Nanobody recognition of a YfiR family protein

A helical lysine, lying just beyond a run of aspartates and a proline, marked the site where a nanobody met its target, a YfiR family protein from Thalassobaculum. All structures and binding effects described here were computed, not measured.

Target sequence: MALASLLATGAVAHPDDDPKAAAVKAAFVYNFAKFATWPARRFLSPSAPVILCVRGDDLEWRALRPLTEKQIGEHPVEVRVLDADMPVDACHIFFSSEFVSGGSLRDALATASRYAVLMVSDMPGFASLGGHIGLVQDHNRLRFQVNLDSVTRTGVKLSSKLLQLAEIVGPASQ

Starting nanobody: QVQLQESGGGLVQAGGSLRLSCAASGSLTSIDIVGWYRQAPGKQREFVAISYLGLPNYAGSVKGRFTISRDNAKNTVYLQMNSLEPEDTAVYYCNVDAGFGEYWGQGTQVTVSA

Backbone model:
């Protein structure tokens, strides 16, 4: 009889089916938002949402979506999934795995500087290329790099508590 | 530094229940991610359940039968296992991840007899 095969088919884990890697990224993004301070003009009221935007594949946005149940101070967290061509100017923090170095990254960084948007990606070299916060897999642990000059140009401030845990990287021209 | 000690494993007949506990030596309130993994003989360690930011997620094979929870006041993570099947036989490991450190327990054996 095929009873054991029926129980196993829904449970067969693909190596990428473990949600831990995406959950760790979501926890990091939540903590980045928790330790960031935006210019006051980015909030319509003291209880206006912190808007977390995601552009990426199903796993990233699915892991980030439950953050709508959280708050940062008095700000509820709002998660928005953006199509590839939608602007990020309403976002407080933006995560994407889909940056390509060059034009699209430059356009995103220009928008981030204008609207005080914190940019986060796990794209290789993201922070070194001028991105704000890059997630880096270091053996079996996730770590992060901060390009402090790029962040400073946005007007977003990162807590010294967060920066103590970061690898600080230099300007993209170096 | 967090040290983890699992308990609650044992032998149970199919259809039975067990509750695994994982006692942590440090405070769990600073830990965003807690989880359970298992390893059957001759197989790779596989995901069972995770709770991050207070939100649970389960492997498909255990969804509806297993429940992860934690009690931060007692620094303990739990796995309630109902409707156990012989295929659930494995060593079960507690895992916590504080973002800056990942910690594993030593494991507790669960054996489900037909």
């Amino acid at each position: 009889m095929a009873l054991a095969s029926l129980l196993a088919t829904g449970a067969v884990a693909h190596p990428d089916d473990d949600p831990k890697a995406a959950a760790v990224k979501a926890a990091f993004v939540y903590n980045f938002a928790k330790f960031a301070t935006w210019p006051a003009r980015r909030f319509l009221s003291p209880s206006a949402p912190v808007i977390l935007c995601v552009r990426g594949d199903d796993l990233e946005w699915r892991a980030l979506r439950p953050l709508t149940e959280k708050q940062i101070g008095e700000h509820p967290v709002e998660v928005r999934v953006l199509d590839a061509d939608m602007p990020v100017d309403a976002c407080h923090i933006f995560f994407s795995s889909e940056f390509v170095s060059g034009g699209s990254l430059r356009d995103a960084l220009a928008t981030a500087s204008r609207y005080a948007v914190l940019m986060v990606s796990d794209m290789p070299g993201f922070a070194s290329l001028g991105g704000h916060i890059g997630l880096v897999q270091d053996h079996n642990r996730l770590r992060f790099q901060v390009n402090l000059d790029s962040v400073t140009r946005t007007g977003v401030k990162l807590s010294s508590k967060l920066l103590q845990l970061a690898e600080i990287v230099g300007p993209a021209s170096q | 530094q967090v040290q983890l000690q699992e308990s609650g494993g044992g032998l149970v007949q199919a259809g039975g229940s067990l509750r695994l506990s994982c006692a942590a030596s440090g405070s769990l309130t600073s830990i965003d991610i807690v989880g359970w993994y298992r390893q059957a003989p001759g197989k790779q360690r596989e995901f069972v359940a995770i709770s991050y930011l207070g939100l649970p997620n389960y492997a498909g094979s255990v969804k509806g039968r297993f429940t992860i929870s934690r009690d931060n006041a007692k620094n303990t993570v739990y796995l309630q296992m109902n409707s156990l099947e012989p295929e659930d036989t494995a060593v079960y490991y507690c895992n916590v991840d504080a973002g800056f450190g990942e910690y594993w327990g030593q494991g507790t054996q669960v054996t489900v007899s037909a």

With each chain numbered sequentially, that lysine was target K20, and binder N95, D97 and E102 in CDR3 gathered around it. The binder's CDR2 lay against the target's helices, while framework residues Y37 and F47 covered target D18. This design served as the first running best.

Modeling suggested that, upon Y52→K and L53→K in CDR2, the binder lost much of its affinity. Y52 had rested on target A23 and hydrogen-bonded to the A63 backbone, while L53 lay against target Y30 and L67. The candidate could not be placed reliably, perhaps because two charges suited this largely nonpolar surface poorly.

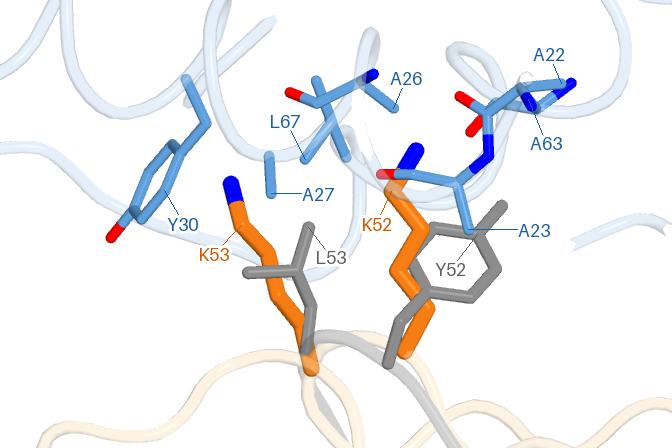
Y52→K and L53→K near target A23, Y30 and A63, with old side chains gray, new ones orange and target residues blue. Only one of the repeated predictions is pictured each time, with dashes for its possible hydrogen bonds; the discussion ignores those that don't recur across predictions.

The CDR3 substitutions G99→P and E102→A sharply lowered predicted binding. G99 had only grazed target F28 and L142, whereas E102 formed a salt bridge with target K20. Proline restricts the backbone and alanine removes the charge, so either might explain why no dependable pose emerged.

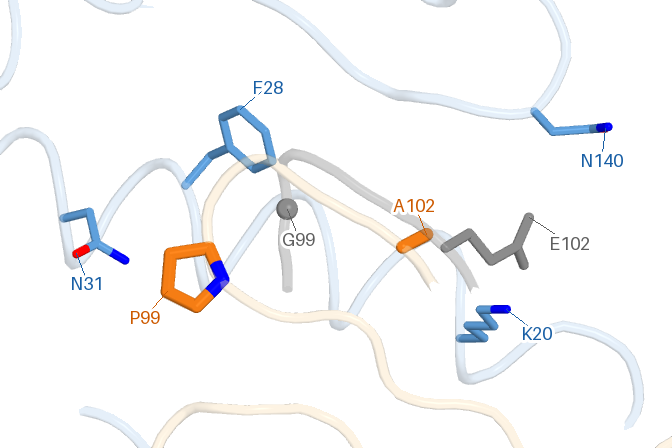
G99→P and E102→A near target K20, F28 and N140.

In the candidate with L53→Y and F100→V, modeled recognition of the target was far poorer. Tyrosine added bulk where leucine had fitted against target Y30 and L67, and valine shortened a CDR3 side chain that had touched target L165. The resulting complex was too uncertain to show which mattered.

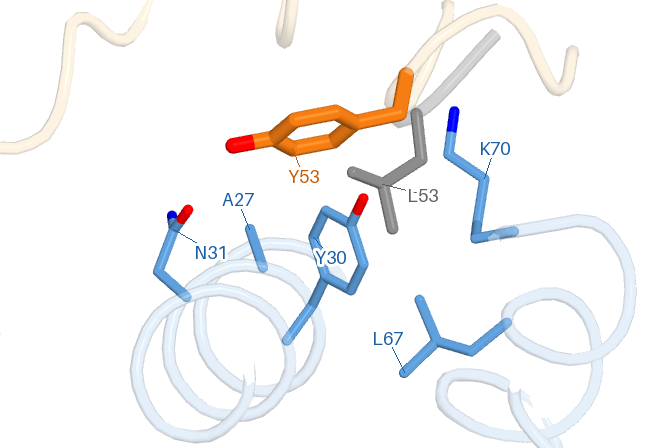
L53→Y near target Y30, L67 and K70.

Upon Y52→F and E102→D, the binder was predicted to lose much of its affinity. Both substitutions were conservative, yet no trustworthy pose remained. Phenylalanine lacks the hydroxyl that presumably bonded to the target A63 backbone, and aspartate may have been too short to keep the salt bridge with target K20.

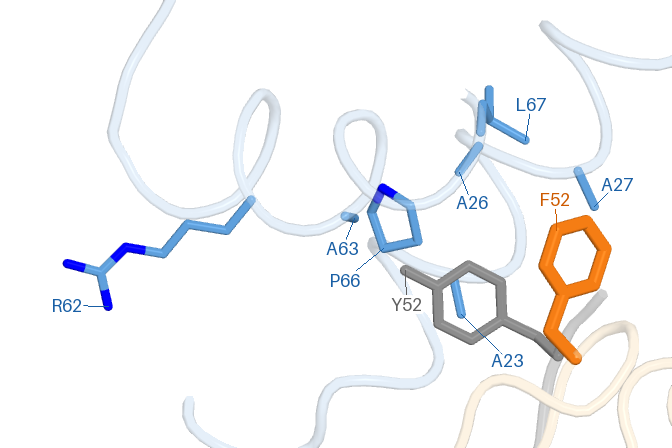
Y52→F near target A23, A63 and P66.

Combining I50→L with Y52→D in CDR2 greatly reduced computed binding and left the binder's placement unresolved. Leucine altered the branching of a side chain seated on target P19. Aspartate put a charge where a ring had covered target A23, and could not ordinarily donate a hydrogen bond to a backbone carbonyl.

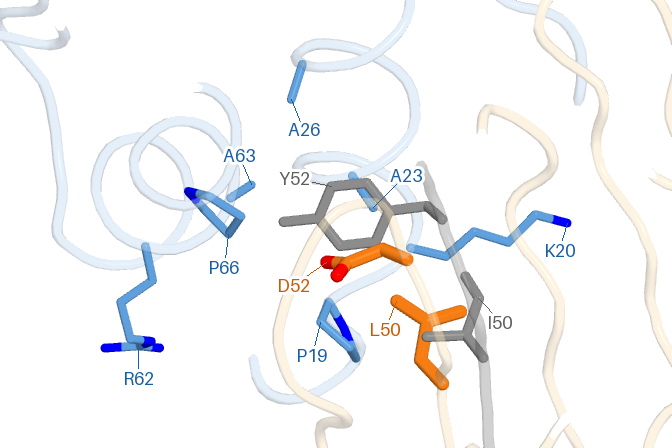
I50→L and Y52→D near target P19, A23 and A63.

With Y52→R and L55→M, predicted recognition was much worse. A flexible cation replaced the tyrosine beside target A23 and A63, and methionine replaced the CDR2 leucine on target P66. Flexible chains may have fitted these small residues less well, though there was no reliable structure to confirm it.

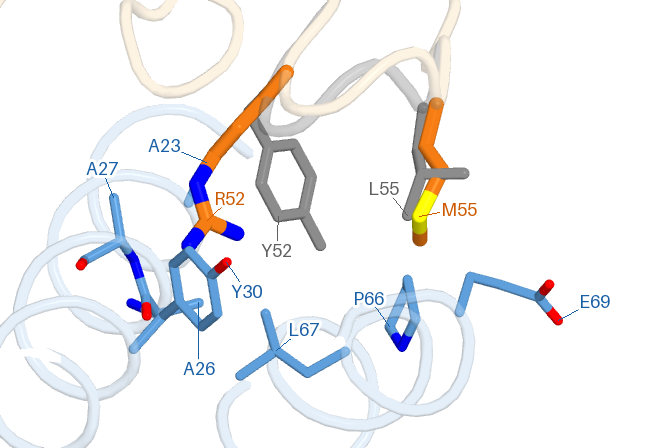
Y52→R and L55→M near target A23 and P66.

Modeling indicated that I33→A and N95→D cost the binder a great deal of affinity. I33 in CDR1 had leaned on target V24, and N95 had hydrogen-bonded to target K20. An acid might seem apt beside lysine, but it also added charge near binder D97 and E102, while alanine gave up nonpolar surface. No credible pose distinguished these explanations.

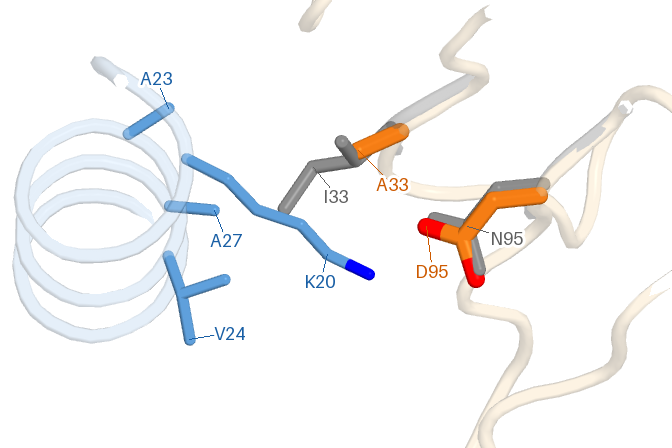
I33→A and N95→D near target K20 and V24.

The pair N95→R and F100→S lowered expected binding steeply, with no well-defined complex. Arginine brought a positive charge to a former hydrogen-bond partner of target K20, making repulsion plausible. Serine removed the ring that had met target L165, but its separate effect could not be judged here.

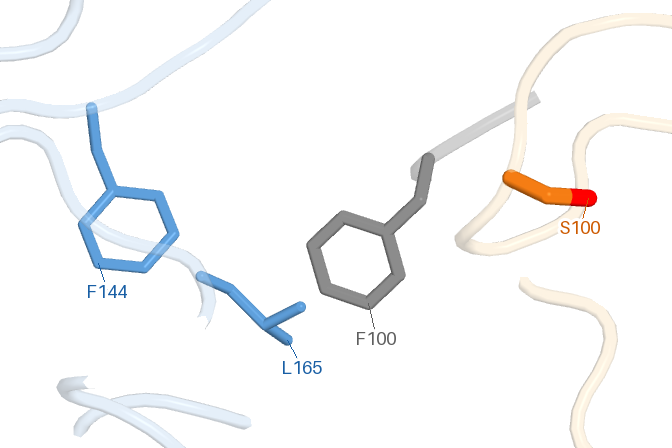
F100→S near target F144 and L165.

In the candidate carrying L55→F and N57→W, predicted recognition was far better. Leucine had reached only target P66, whereas phenylalanine also covered L67, E69 and K70. Tryptophan kept the asparagine's contact with target P19 and extended to L59, R62 and A63. Nearby, the backbone of binder G60 gained hydrogen bonds to target P15 and D16, and that of binder S61 to D16. The broad rings probably filled space that the smaller CDR2 residues had left open, although neither was tested alone. Both were carried forward in the new running best.

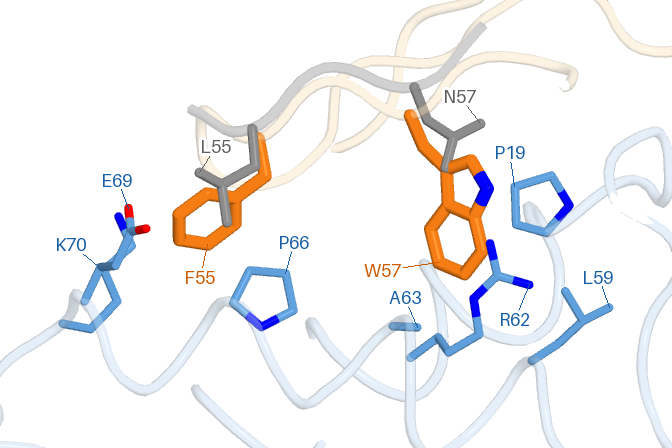
L55→F and N57→W near target P19, R62, P66 and K70.

On that background, D32→N and D97→V raised predicted binding. In CDR1, D32 had by then only brushed target A27, while asparagine settled against it and hydrogen-bonded to target N31. Valine surrendered the salt bridge from D97 to target K20 and scarcely reached V24. The binder also shifted, bringing its Y37 onto target K20 and its Y52 and L53 onto target P66, while L53 left target A27 and Y30 and I33 left K20. The gain may have reflected this reseating as much as either side chain. The candidate became the running best.

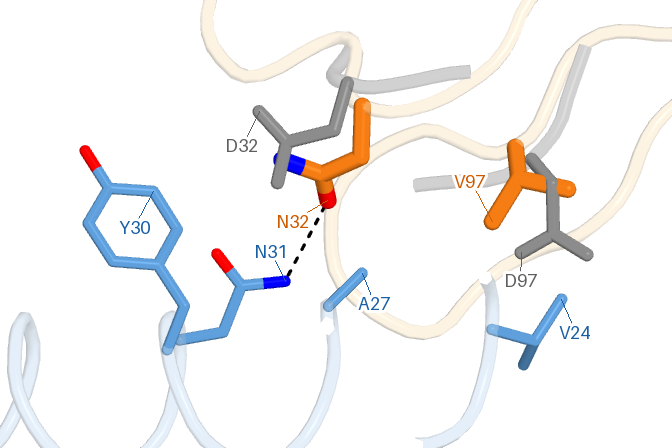
D32→N and D97→V near target V24, A27 and N31.

With S30→D and F100→S added, modeled recognition was better. S30 in CDR1 had skimmed target K34, and aspartate found no lasting partner. F100 had come to lie among target F28, N31, F32, F35, F144, L162 and L165, whereas serine merely grazed R141. The pose moved again: binder L53 regained target A27, Y30 and a backbone hydrogen bond to K70, while N32 lost its contacts and Y52 left target P66. These contacts did not readily explain a gain after so much hydrophobic packing was lost. Both substitutions joined the running best.

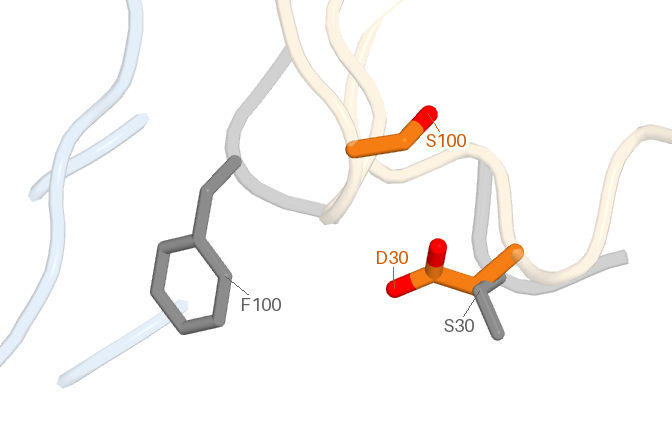
S30→D and F100→S, with no target residue near enough to be drawn.

Upon I33→M and Y52→V, the binder's computed affinity fell greatly, and its position became uncertain. I33 had covered target A23 and V24, next to Y52 on A23 and A63. Methionine is more flexible than isoleucine, and valine lacks tyrosine's reach and hydroxyl, so the fit around A23 may have loosened from both sides.

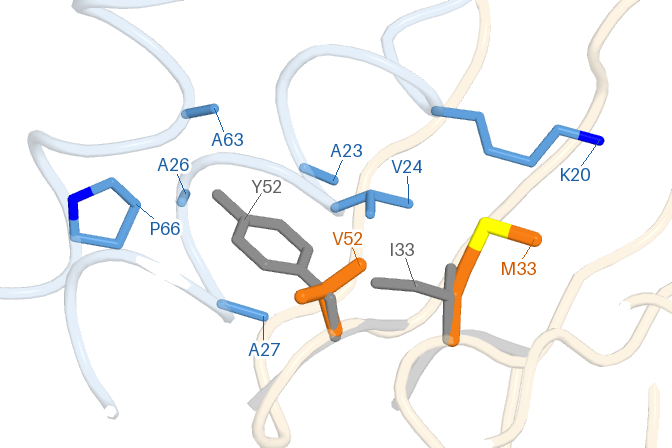
I33→M and Y52→V near target A23, V24 and A63.

The reversions N32→D and F55→L strongly lowered predicted binding. Aspartate gained a hydrogen bond to target N31, but leucine held only target P66, giving up E69 and K70. Farther away, binder V97 lost its contact with target K20, and E102 its backbone hydrogen bond to target N140. The result was consistent with a useful ring at position 55, without isolating it.

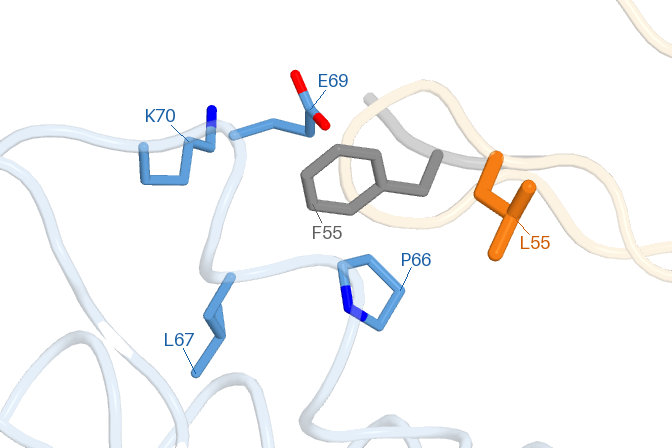
F55→L near target P66, E69 and K70.

In the I50→V and V97→G candidate, expected recognition was far weaker. Both substitutions trimmed nonpolar side chains, I50 having rested on target P19 and V97 on target K20. Gaps over these adjacent residues were a possible cause, though the model settled on no clear arrangement.

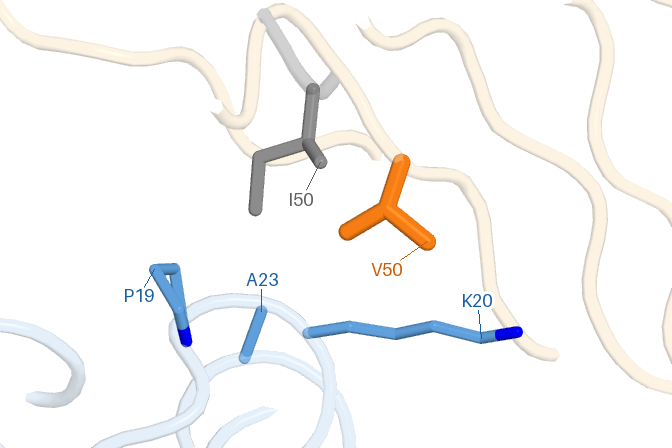
I50→V near target P19, K20 and A23.

Modeling suggested that Y52→G and W57→N deprived the binder of much of its affinity. Glycine erased the side chain on target A23 and A63, and asparagine replaced the ring spanning target P19, L59, R62 and A63. Losing so much aromatic surface probably explained the lack of a convincing pose.

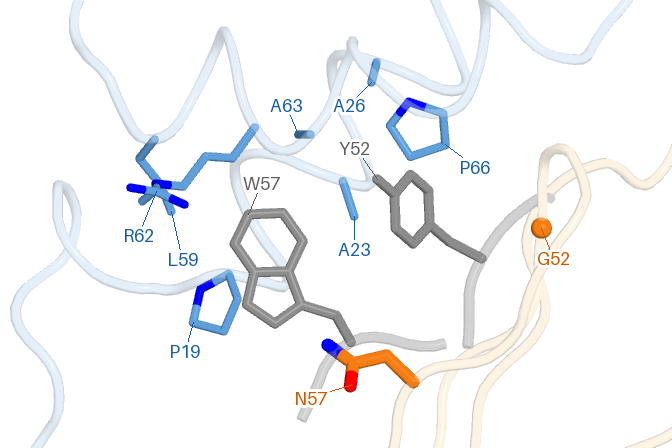
Y52→G and W57→N near target P19, A23, R62 and A63.

Together, F55→W and A59→G reduced computed binding severely and left the complex ill defined. Tryptophan may have been too large for the place phenylalanine occupied on target P66, E69 and K70. Equally, glycine removed the CDR2 methyl group that touched target D16 and may have loosened the neighboring backbone.

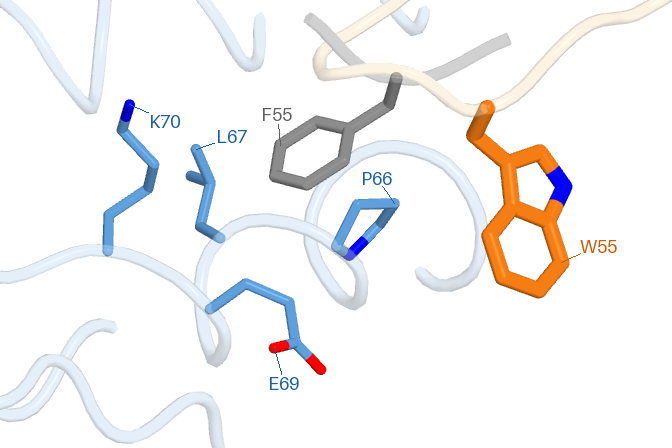
F55→W near target P66, E69 and K70.

For I50→F with Y52→M, predicted recognition was far poorer. Phenylalanine may have crowded target P19, where isoleucine had fitted, while methionine offered neither a ring for target A23 nor a hydroxyl for the A63 backbone. Without a reliable pose, the cause stayed open.

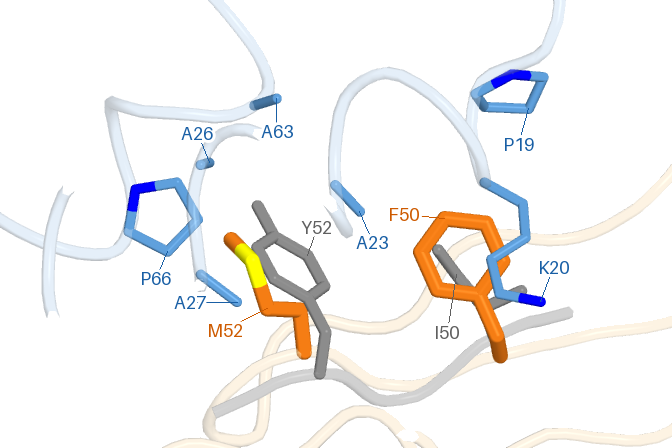
I50→F and Y52→M near target P19, A23 and A63.

The best design overall carried S30→D, D32→N, L55→F, N57→W, D97→V and F100→S. Its predicted binding was far better than that of the starting nanobody, and its interface was modeled with confidence.

Final nanobody: QVQLQESGGGLVQAGGSLRLSCAASGSLTDINIVGWYRQAPGKQREFVAISYLGFPWYAGSVKGRFTISRDNAKNTVYLQMNSLEPEDTAVYYCNVVAGSGEYWGQGTQVTVSA

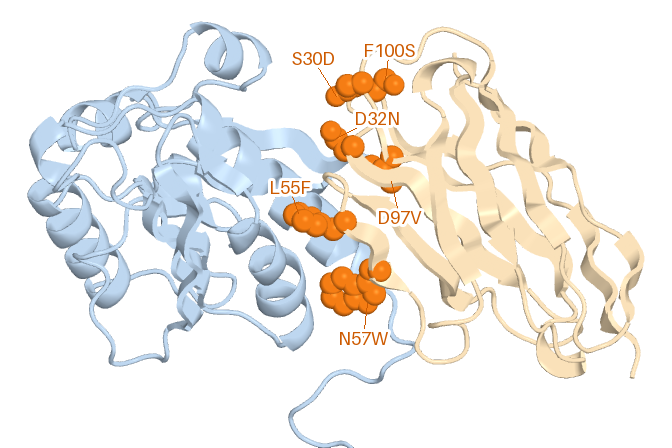
The final complex, with the target pale blue, the binder pale orange and side chains that differ from the start as orange spheres.

The predictions favored a binder with an aromatic CDR2 spread across the target's helices: F55 on target P66, E69 and K70, W57 reaching from target P19 to A63, and Y52 on target A23 and the A63 backbone. Around these rings they favored aliphatic side chains at binder positions 33, 50, 53 and 97. Target K20 was met by a neutral hydrogen-bond partner, N95, and an acid, E102, while binder Y37, F47, A59, G60 and S61 held the target's acidic loop. Neither the salt bridge from position 97 nor the ring at position 100 was required.

The predictions disfavored every candidate that replaced Y52, as well as those that put charge into CDR2, reshaped I33, I50 or L53, changed N95 or E102, or resized the rings at positions 55 and 57. Because substitutions always came in pairs, these preferences remained inferences for any single position.